The target is an M67 family peptidase from Bacillaceae.

Target sequence: MDQNKKKQVCFLWKEAYDEMIRHCLQASPLEACGLLSGKGSSCEKVWRMINVEKSELSFAMDLGEMDRTFAAMKLADHKFTGIYHSHPTALPIPSDEDIRHSIYPHAFYFIISLKEPKPQVACYLIDQLEAAEVEIVIL

Starting binder sequence: MGEELKERFLEENLPKFGDDAEEVREKAEEIAERFLKDVEDEEEARRRWSQAIMNLLLWYLQRRQ

This is the structural model for those sequences.
Amino acid sequence: MDQNKKKQVCFLWKEAYDEMIRHCLQASPLEACGLLSGKGSSCEKVWRMINVEKSELSFAMDLGEMDRTFAAMKLADHKFTGIYHSHPTALPIPSDEDIRHSIYPHAFYFIISLKEPKPQVACYLIDQLEAAEVEIVIL
Amino acid sequence: MGEELKERFLEENLPKFGDDAEEVREKAEEIAERFLKDVEDEEEARRRWSQAIMNLLLWYLQRRQ
């Protein structure tokens, strides 16, 4: 039995799902981004982050804001469990650049596409230049 | 250009990582190569470096959990 092949599932609280969508819609047409936290490995709380690039095609976060957010996660007894950003005009698929630049293989990587009228959310784990889509289970 | 951005970041921030400083330096070297390879435009280099720093911090903080 190959224990290394078990299917990955991301447990995402509905409030966090809704908050990601709300943020991404409010920021459109600019890319929105943020972090997720929870107890254990679940994604329970969204931390909106300012996209310092102010761009429709890319994002970055301010280091000071990141430091404060991680401190707040610790005060909430939460761990960093995920990161998200939006694709205002593209499918919810990580670009080659997204894959090439990801170096945190245990964080859930969410992409929210606003290409269609109904937002589409996908989740990935990105490790060593490979992205594997994971199932989202909304709680 | 990329080298200068990396060295400035390290000079300003490496002490904050304490005993992890050498590991952070090694990761920063890797990330600079990944994010800044073949970049000719200065403004694009700065944009990519901001993304690189974000990813480095996420990597570092995740491993401390």

Every structure and binding outcome described here comes from computation rather than experiment.

## Round 1: Ser50→Arg

If Ser50→Arg is made in the binder's third helix, binding is predicted to be better. Serine only grazes target Ala60, whereas the longer, positively charged arginine forms a salt bridge with target Glu53. That pairing probably explains the gain, perhaps helped by a new hydrogen bond from binder Gln51 to target Glu97. This design becomes the baseline, the best so far, on which the next swap is made.

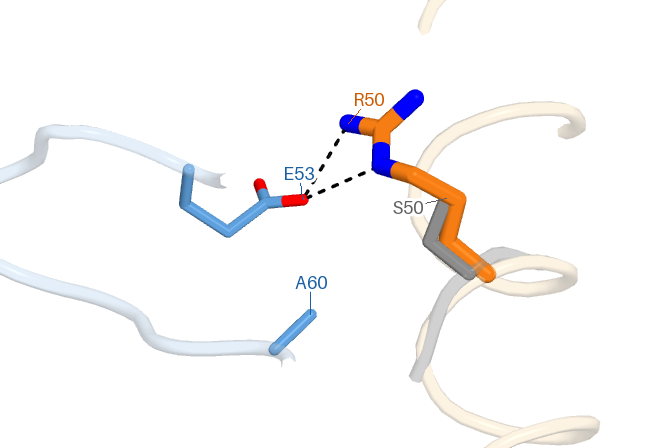
Ser50→Arg, with the old side chain in gray, the new one in orange and target Glu53 and Ala60 in blue. These views use one predicted model apiece and draw its polar contacts as dashes; some don't hold up in repeat predictions, and the text doesn't count them.

## Round 2: Trp59→Tyr

The swap Trp59→Tyr, also in helix 3, is expected to give a stronger binder. Tryptophan rests against target Ile103, while tyrosine lies against target Tyr104. The smaller aromatic ring may fit this target loop more easily, though contacts also shift elsewhere. Tyr59 joins the baseline.

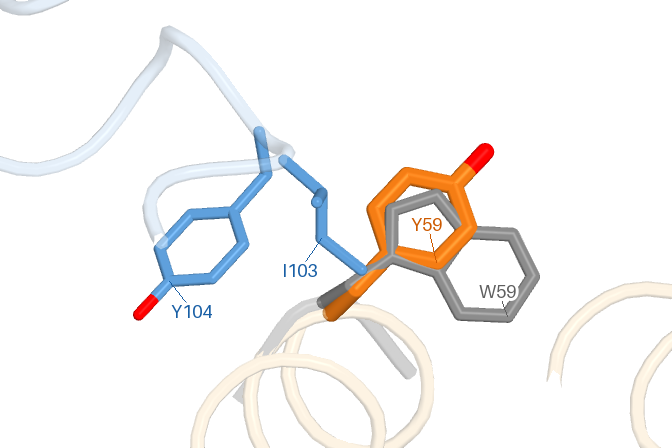
Trp59→Tyr beside target Ile103 and Tyr104.

## Round 3: Leu57→Thr

For Leu57→Thr in helix 3, predicted binding improves on the baseline. Threonine is smaller and more polar than leucine, yet it meets the same target residues, Leu63 and Met66. The contacts do not explain the gain. Thr57 is carried forward.

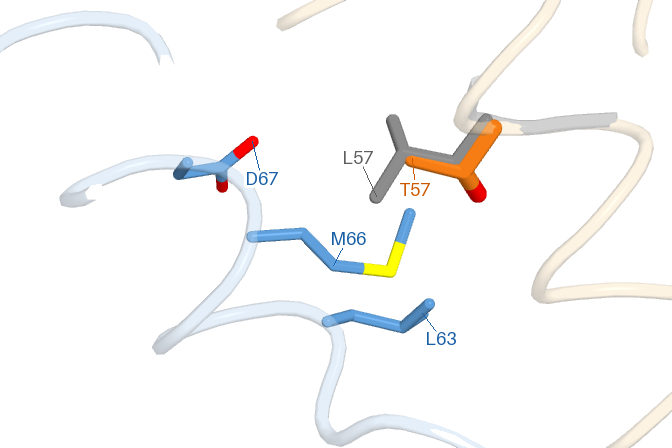
Leu57→Thr with target Leu63, Met66 and Asp67.

## Round 4: Tyr59→Trp

If Tyr59→Trp restores the original residue, modelled binding is poorer. In the current baseline the tyrosine leans on target Ile103, and tryptophan does the same, so the change of partner in round 2 is unlikely to be why tyrosine does better. Elsewhere, binder Phe9 loses touch with target Leu63, which may contribute. Tyr59 stays.

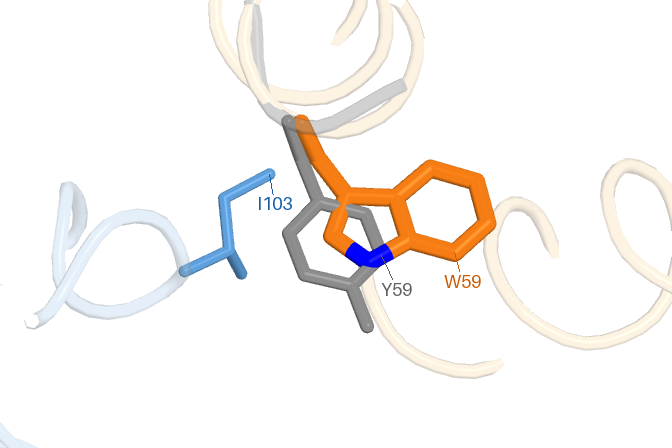
Tyr59→Trp next to target Ile103.

## Round 5: Leu58→Arg, Gln62→Lys and Gln65→Arg

Swapping in Leu58→Arg and Gln62→Lys in helix 3, with Gln65→Arg at the binder's tail, is predicted to leave a far weaker binder. In the baseline, Leu58 nestles among target Leu35, Met66, Phe70 and Tyr104, and Gln62 touches target Phe80. Gln65 lies against target Phe70, Lys79 and Phe80, with hydrogen bonds to Lys79 and Phe80.

The variant cannot be placed reliably on the target, so its contacts are unknown. Positive charges plausibly suit this largely hydrophobic surface poorly, but this round cannot single out one swap. None is kept.

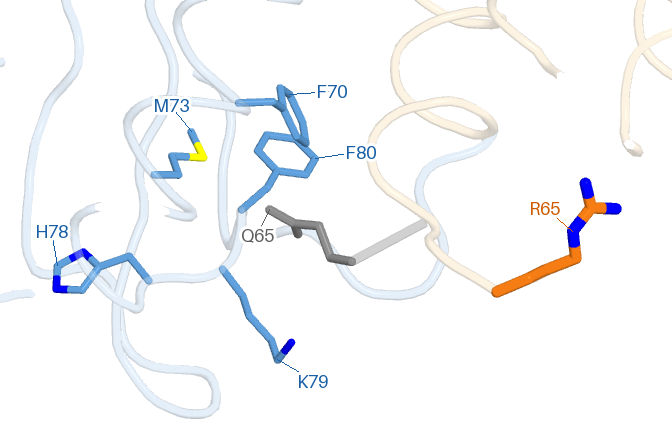
Gln65→Arg, with the variant laid onto the earlier design's pose, near target Phe70, Lys79 and Phe80.

## Round 6: Gln65→Phe

With Gln65→Phe, computed binding deteriorates sharply from the baseline. Phenylalanine keeps contact with target Phe70 and reaches target Lys74, but leaves Lys79 and Phe80. Its ring cannot replace glutamine's hydrogen bond to the target backbone at Phe80, and the bond from the binder's own backbone to Lys79 goes too. These bonds seem to hold the tail in a way that hydrophobic contact alone cannot. Gln65 stays.

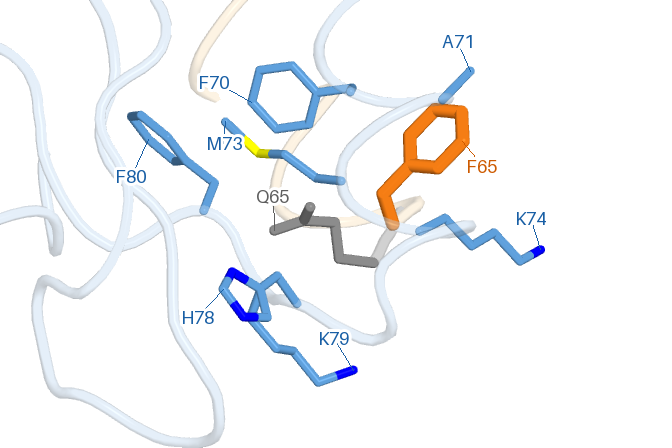
Gln65→Phe among target Phe70, Lys74, Lys79 and Phe80.

## Round 7: Asn55→Ser

If Asn55→Ser is made in helix 3, binding is expected to be poorer. Asparagine touches target His101 and Tyr104 and hydrogen-bonds to the latter. The shorter serine bonds instead to the backbone of His101 and touches target Ile103, while binder Phe9 parts from target Leu63. The new bond may favor a less suitable seating against the loop. The swap is dropped.

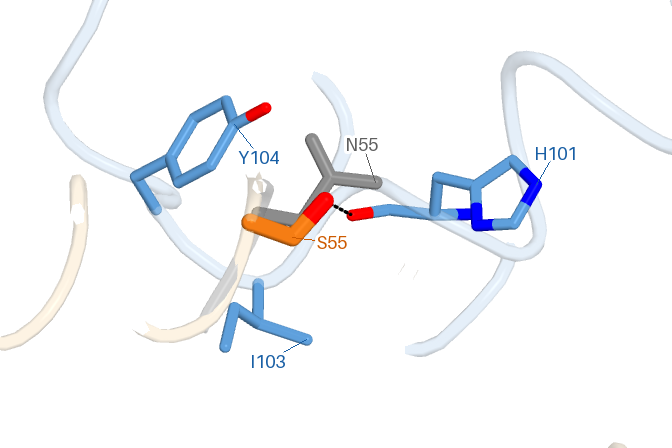
Asn55→Ser with target His101, Ile103 and Tyr104.

## Round 8: Arg34→Pro, Arg48→Thr and Leu61→Phe

Swapping in Arg34→Pro in helix 2, with Arg48→Thr and Leu61→Phe in helix 3, gives a much weaker binder in the prediction. Proline removes a positive charge near target Arg100, which should ease repulsion, but it also tends to break helices. Binder position 48 only brushes target His101 either way.

At binder position 61, the bulkier phenylalanine keeps target Phe70 but trades Met66 for Lys74 and Phe80. Nearby, binder Thr57 loses target Leu63, and binder Leu58 loses target Leu35. A distorted helix or a crowded hydrophobic patch could each be responsible. The baseline is unchanged.

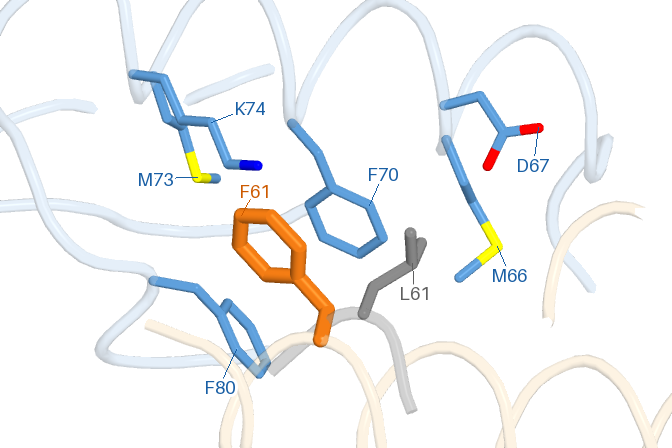
Leu61→Phe near target Met66, Phe70, Lys74 and Phe80.

## Round 9: Asn55→Val, Tyr59→Trp and Gln62→Ala

For Asn55→Val, Tyr59→Trp and Gln62→Ala together, predicted binding stays about level with the baseline. Valine keeps contact with target His101 but loses the hydrogen bond to target Tyr104. Tryptophan lies on Tyr104 in place of target Ile103, and alanine still reaches target Phe80. Binder Arg34 also gains hydrogen bonds to the target backbone at Arg100 and Ser102.

Since Tyr59→Trp alone is unfavorable, something in this combination appears to offset it. The swaps are not carried forward.

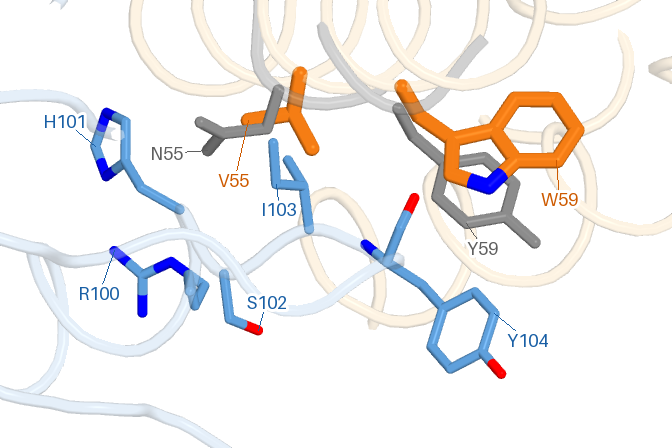
Asn55→Val and Tyr59→Trp along target residues Arg100 to Tyr104.

## Round 10: Ile53→Val

If Ile53→Val is made in helix 3, modelled binding is comparable. Isoleucine sits against target Leu63, while valine, one carbon smaller, only skims it. A modest trim here seems tolerated but brings no advantage, so Ile53 stays.

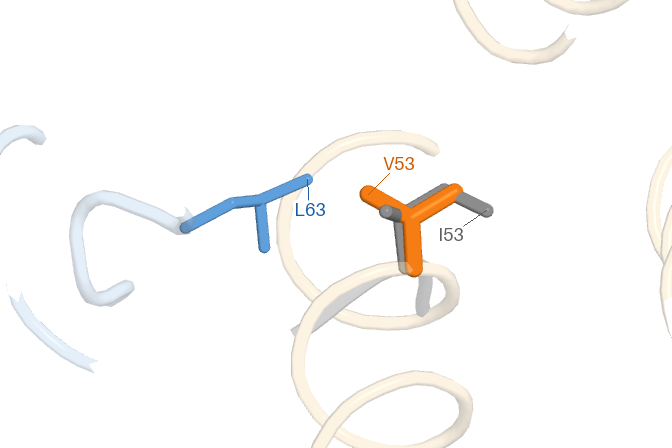
Ile53→Val beside target Leu63.

## Round 11: Arg47→His, Tyr59→Val and Gln65→Arg

Swapping in Arg47→His, Tyr59→Val and Gln65→Arg is expected to leave a far weaker binder. In the baseline, Arg47 in helix 3 forms a salt bridge with target Glu97, which a shorter, mostly neutral histidine would struggle to keep. Valine likewise offers target Ile103 less surface than tyrosine does.

No trustworthy arrangement of the complex emerges to check these ideas. The same happens in round 5, which shares Gln65→Arg. All three swaps are discarded.

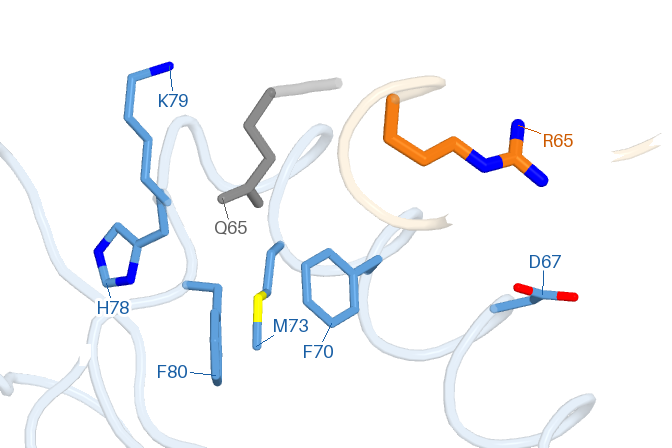
Gln65→Arg in the variant overlaid on the earlier design's pose, with target Asp67, Phe70, Lys79 and Phe80.

## Round 12: Gln65→Arg

With Gln65→Arg alone, predicted binding falls far below the baseline. Again the binder has no reliable placement, so this swap could by itself account for rounds 5 and 11, although that does not clear its companions. Arginine may be repelled by target Lys79, but uncharged phenylalanine also fares badly here. The likelier common cause is the loss of glutamine's fit and hydrogen bonding. Gln65 is retained.

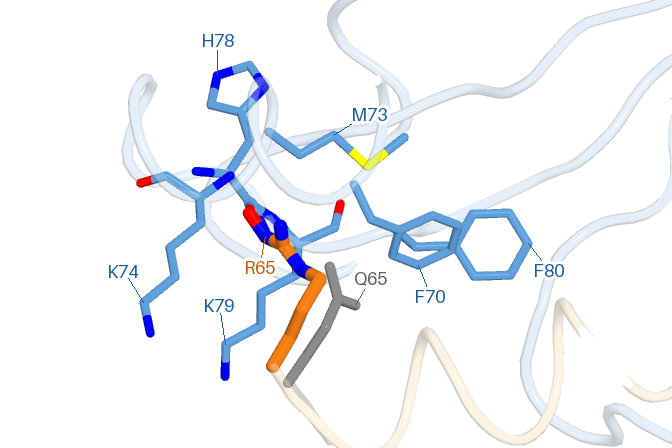
Gln65→Arg with target Phe70, Lys74, Lys79 and Phe80.

## Round 13: Phe35→Leu, Glu44→Leu and Asn55→Ala

If Phe35→Leu in helix 2 is combined with Glu44→Leu and Asn55→Ala in helix 3, binding is predicted to be better. Binder Phe35 rests on target Arg100 and His101, whereas leucine just grazes Arg100. Position 44 makes no lasting target contact before or after. Ala55 keeps His101 but gives up the hydrogen bond to target Tyr104, so losing that bond is unlikely to explain round 7 by itself.

Elsewhere, binder Lys27 meets target Ile103, binder Leu58 meets target Pro105, and binder Gln51 hydrogen-bonds to target Glu97. Smaller side chains may let the target loop settle closer, and alanine favors a helix more than asparagine or serine does. No single swap can take the credit, and all three enter the baseline.

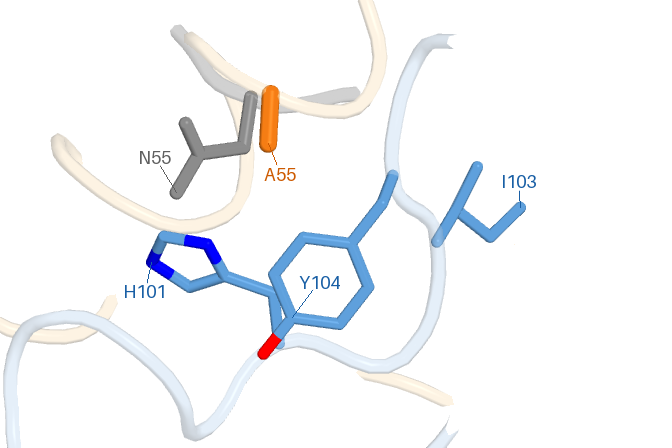
Asn55→Ala beside target His101, Ile103 and Tyr104.

## Round 14: Gln62→Ile

The swap Gln62→Ile is expected to give a weaker binder. In the new baseline, glutamine touches target Phe80 and His106 and hydrogen-bonds to the His106 backbone. Isoleucine contacts target Phe70 and Phe80, but its side chain cannot make that bond, which may explain the decline. Alanine is tolerated here in round 9, though alongside other swaps and against a baseline lacking the bond. Gln62 stays.

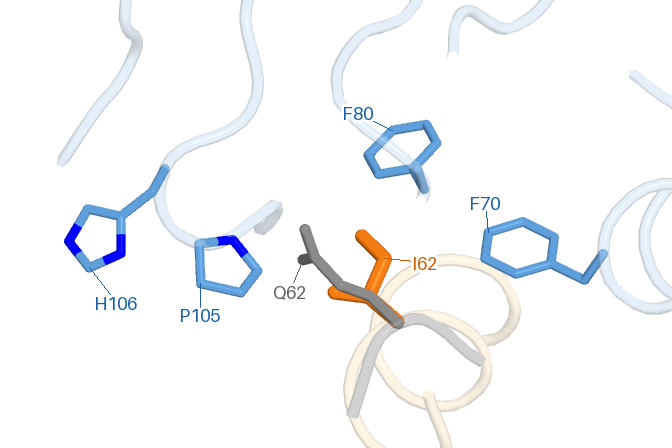
Gln62→Ile among target Phe70, Phe80, Pro105 and His106.

## Round 15: Ile53→Leu

For Ile53→Leu, computed binding deteriorates greatly. Leucine hardly reaches target Leu63, but valine loosens that contact too without a penalty. What differs is that binder Lys27 loses target Ile103, and binder Leu58 and Tyr59 lose target Pro105. Isoleucine and valine both branch next to the backbone, whereas leucine branches farther out, so its shape may shift how helix 3 sits. Ile53 is kept.

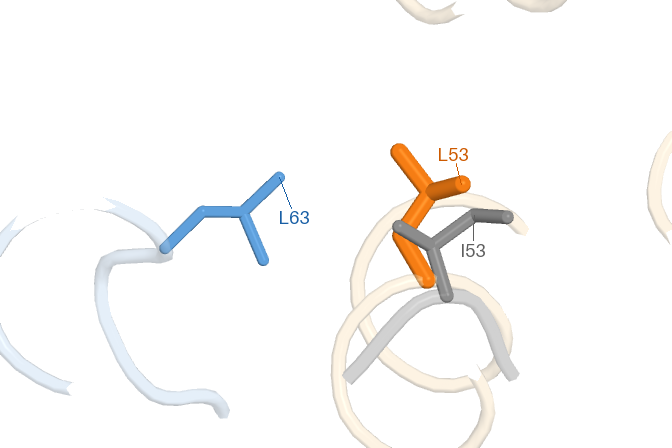
Ile53→Leu next to target Leu63.

## Round 16: Ile31→Thr

If Ile31→Thr is made in helix 2, modelled binding is poorer. Isoleucine only brushes target Ser102, and threonine has no stable target contact. Binder Lys27, Ala55 and Leu58 also lose their respective contacts with target Ile103, His101 and Pro105. The hydrophobic isoleucine may therefore brace the part of the binder facing this loop. The swap is dropped.

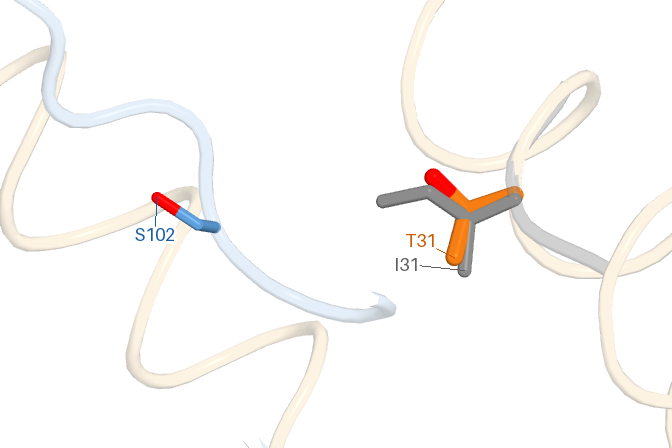
Ile31→Thr near target Ser102.

## The resulting design

The best design overall is the baseline from round 13, which is predicted to bind far better than the start. It carries Phe35→Leu, Glu44→Leu, Ser50→Arg, Asn55→Ala, Leu57→Thr and Trp59→Tyr.

Final binder sequence: MGEELKERFLEENLPKFGDDAEEVREKAEEIAERLLKDVEDEELARRRWRQAIMALTLYYLQRRQ

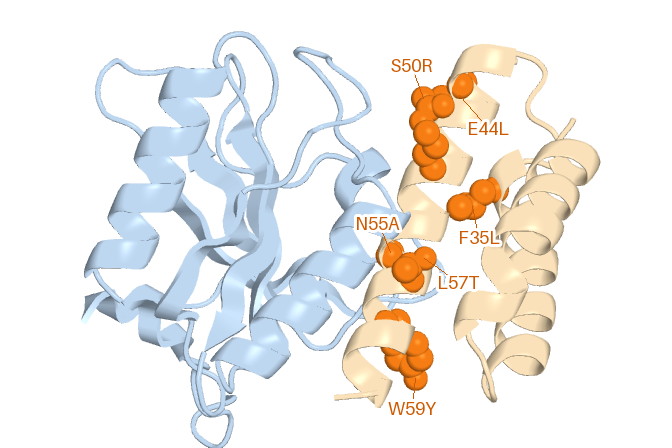
The whole final complex, with the target in pale blue, the binder in pale orange and side chains that differ from the start as orange spheres.

## What this target wants from a binder

The predictions favor a helix with a largely hydrophobic face, here binder Ile53, Met54, Leu58 and Leu61, covering the target patch around Leu63, Met66 and Phe70. Binder position 53 does best with isoleucine or valine, and position 57 prefers threonine to leucine. Against the target loop from His101 to Pro105, tyrosine is favored over tryptophan at binder position 59. Alanine serves at 55, though it is tested only in combination.

Around this face, the predictions favor well-matched polar side chains. Binder Arg50 and Arg47 pair with target Glu53 and Glu97 respectively, and binder Gln51 also bonds to Glu97. Binder Gln62 and, above all, Gln65 supply hydrogen bonds to the target backbone at His106 and Phe80.

The single swaps argue against arginine or phenylalanine at binder position 65, leucine at 53, isoleucine at 62, serine at 55 and threonine at 31. Proline within helix 2 and a charge at 58 also look risky, although the predictions test them only alongside other swaps.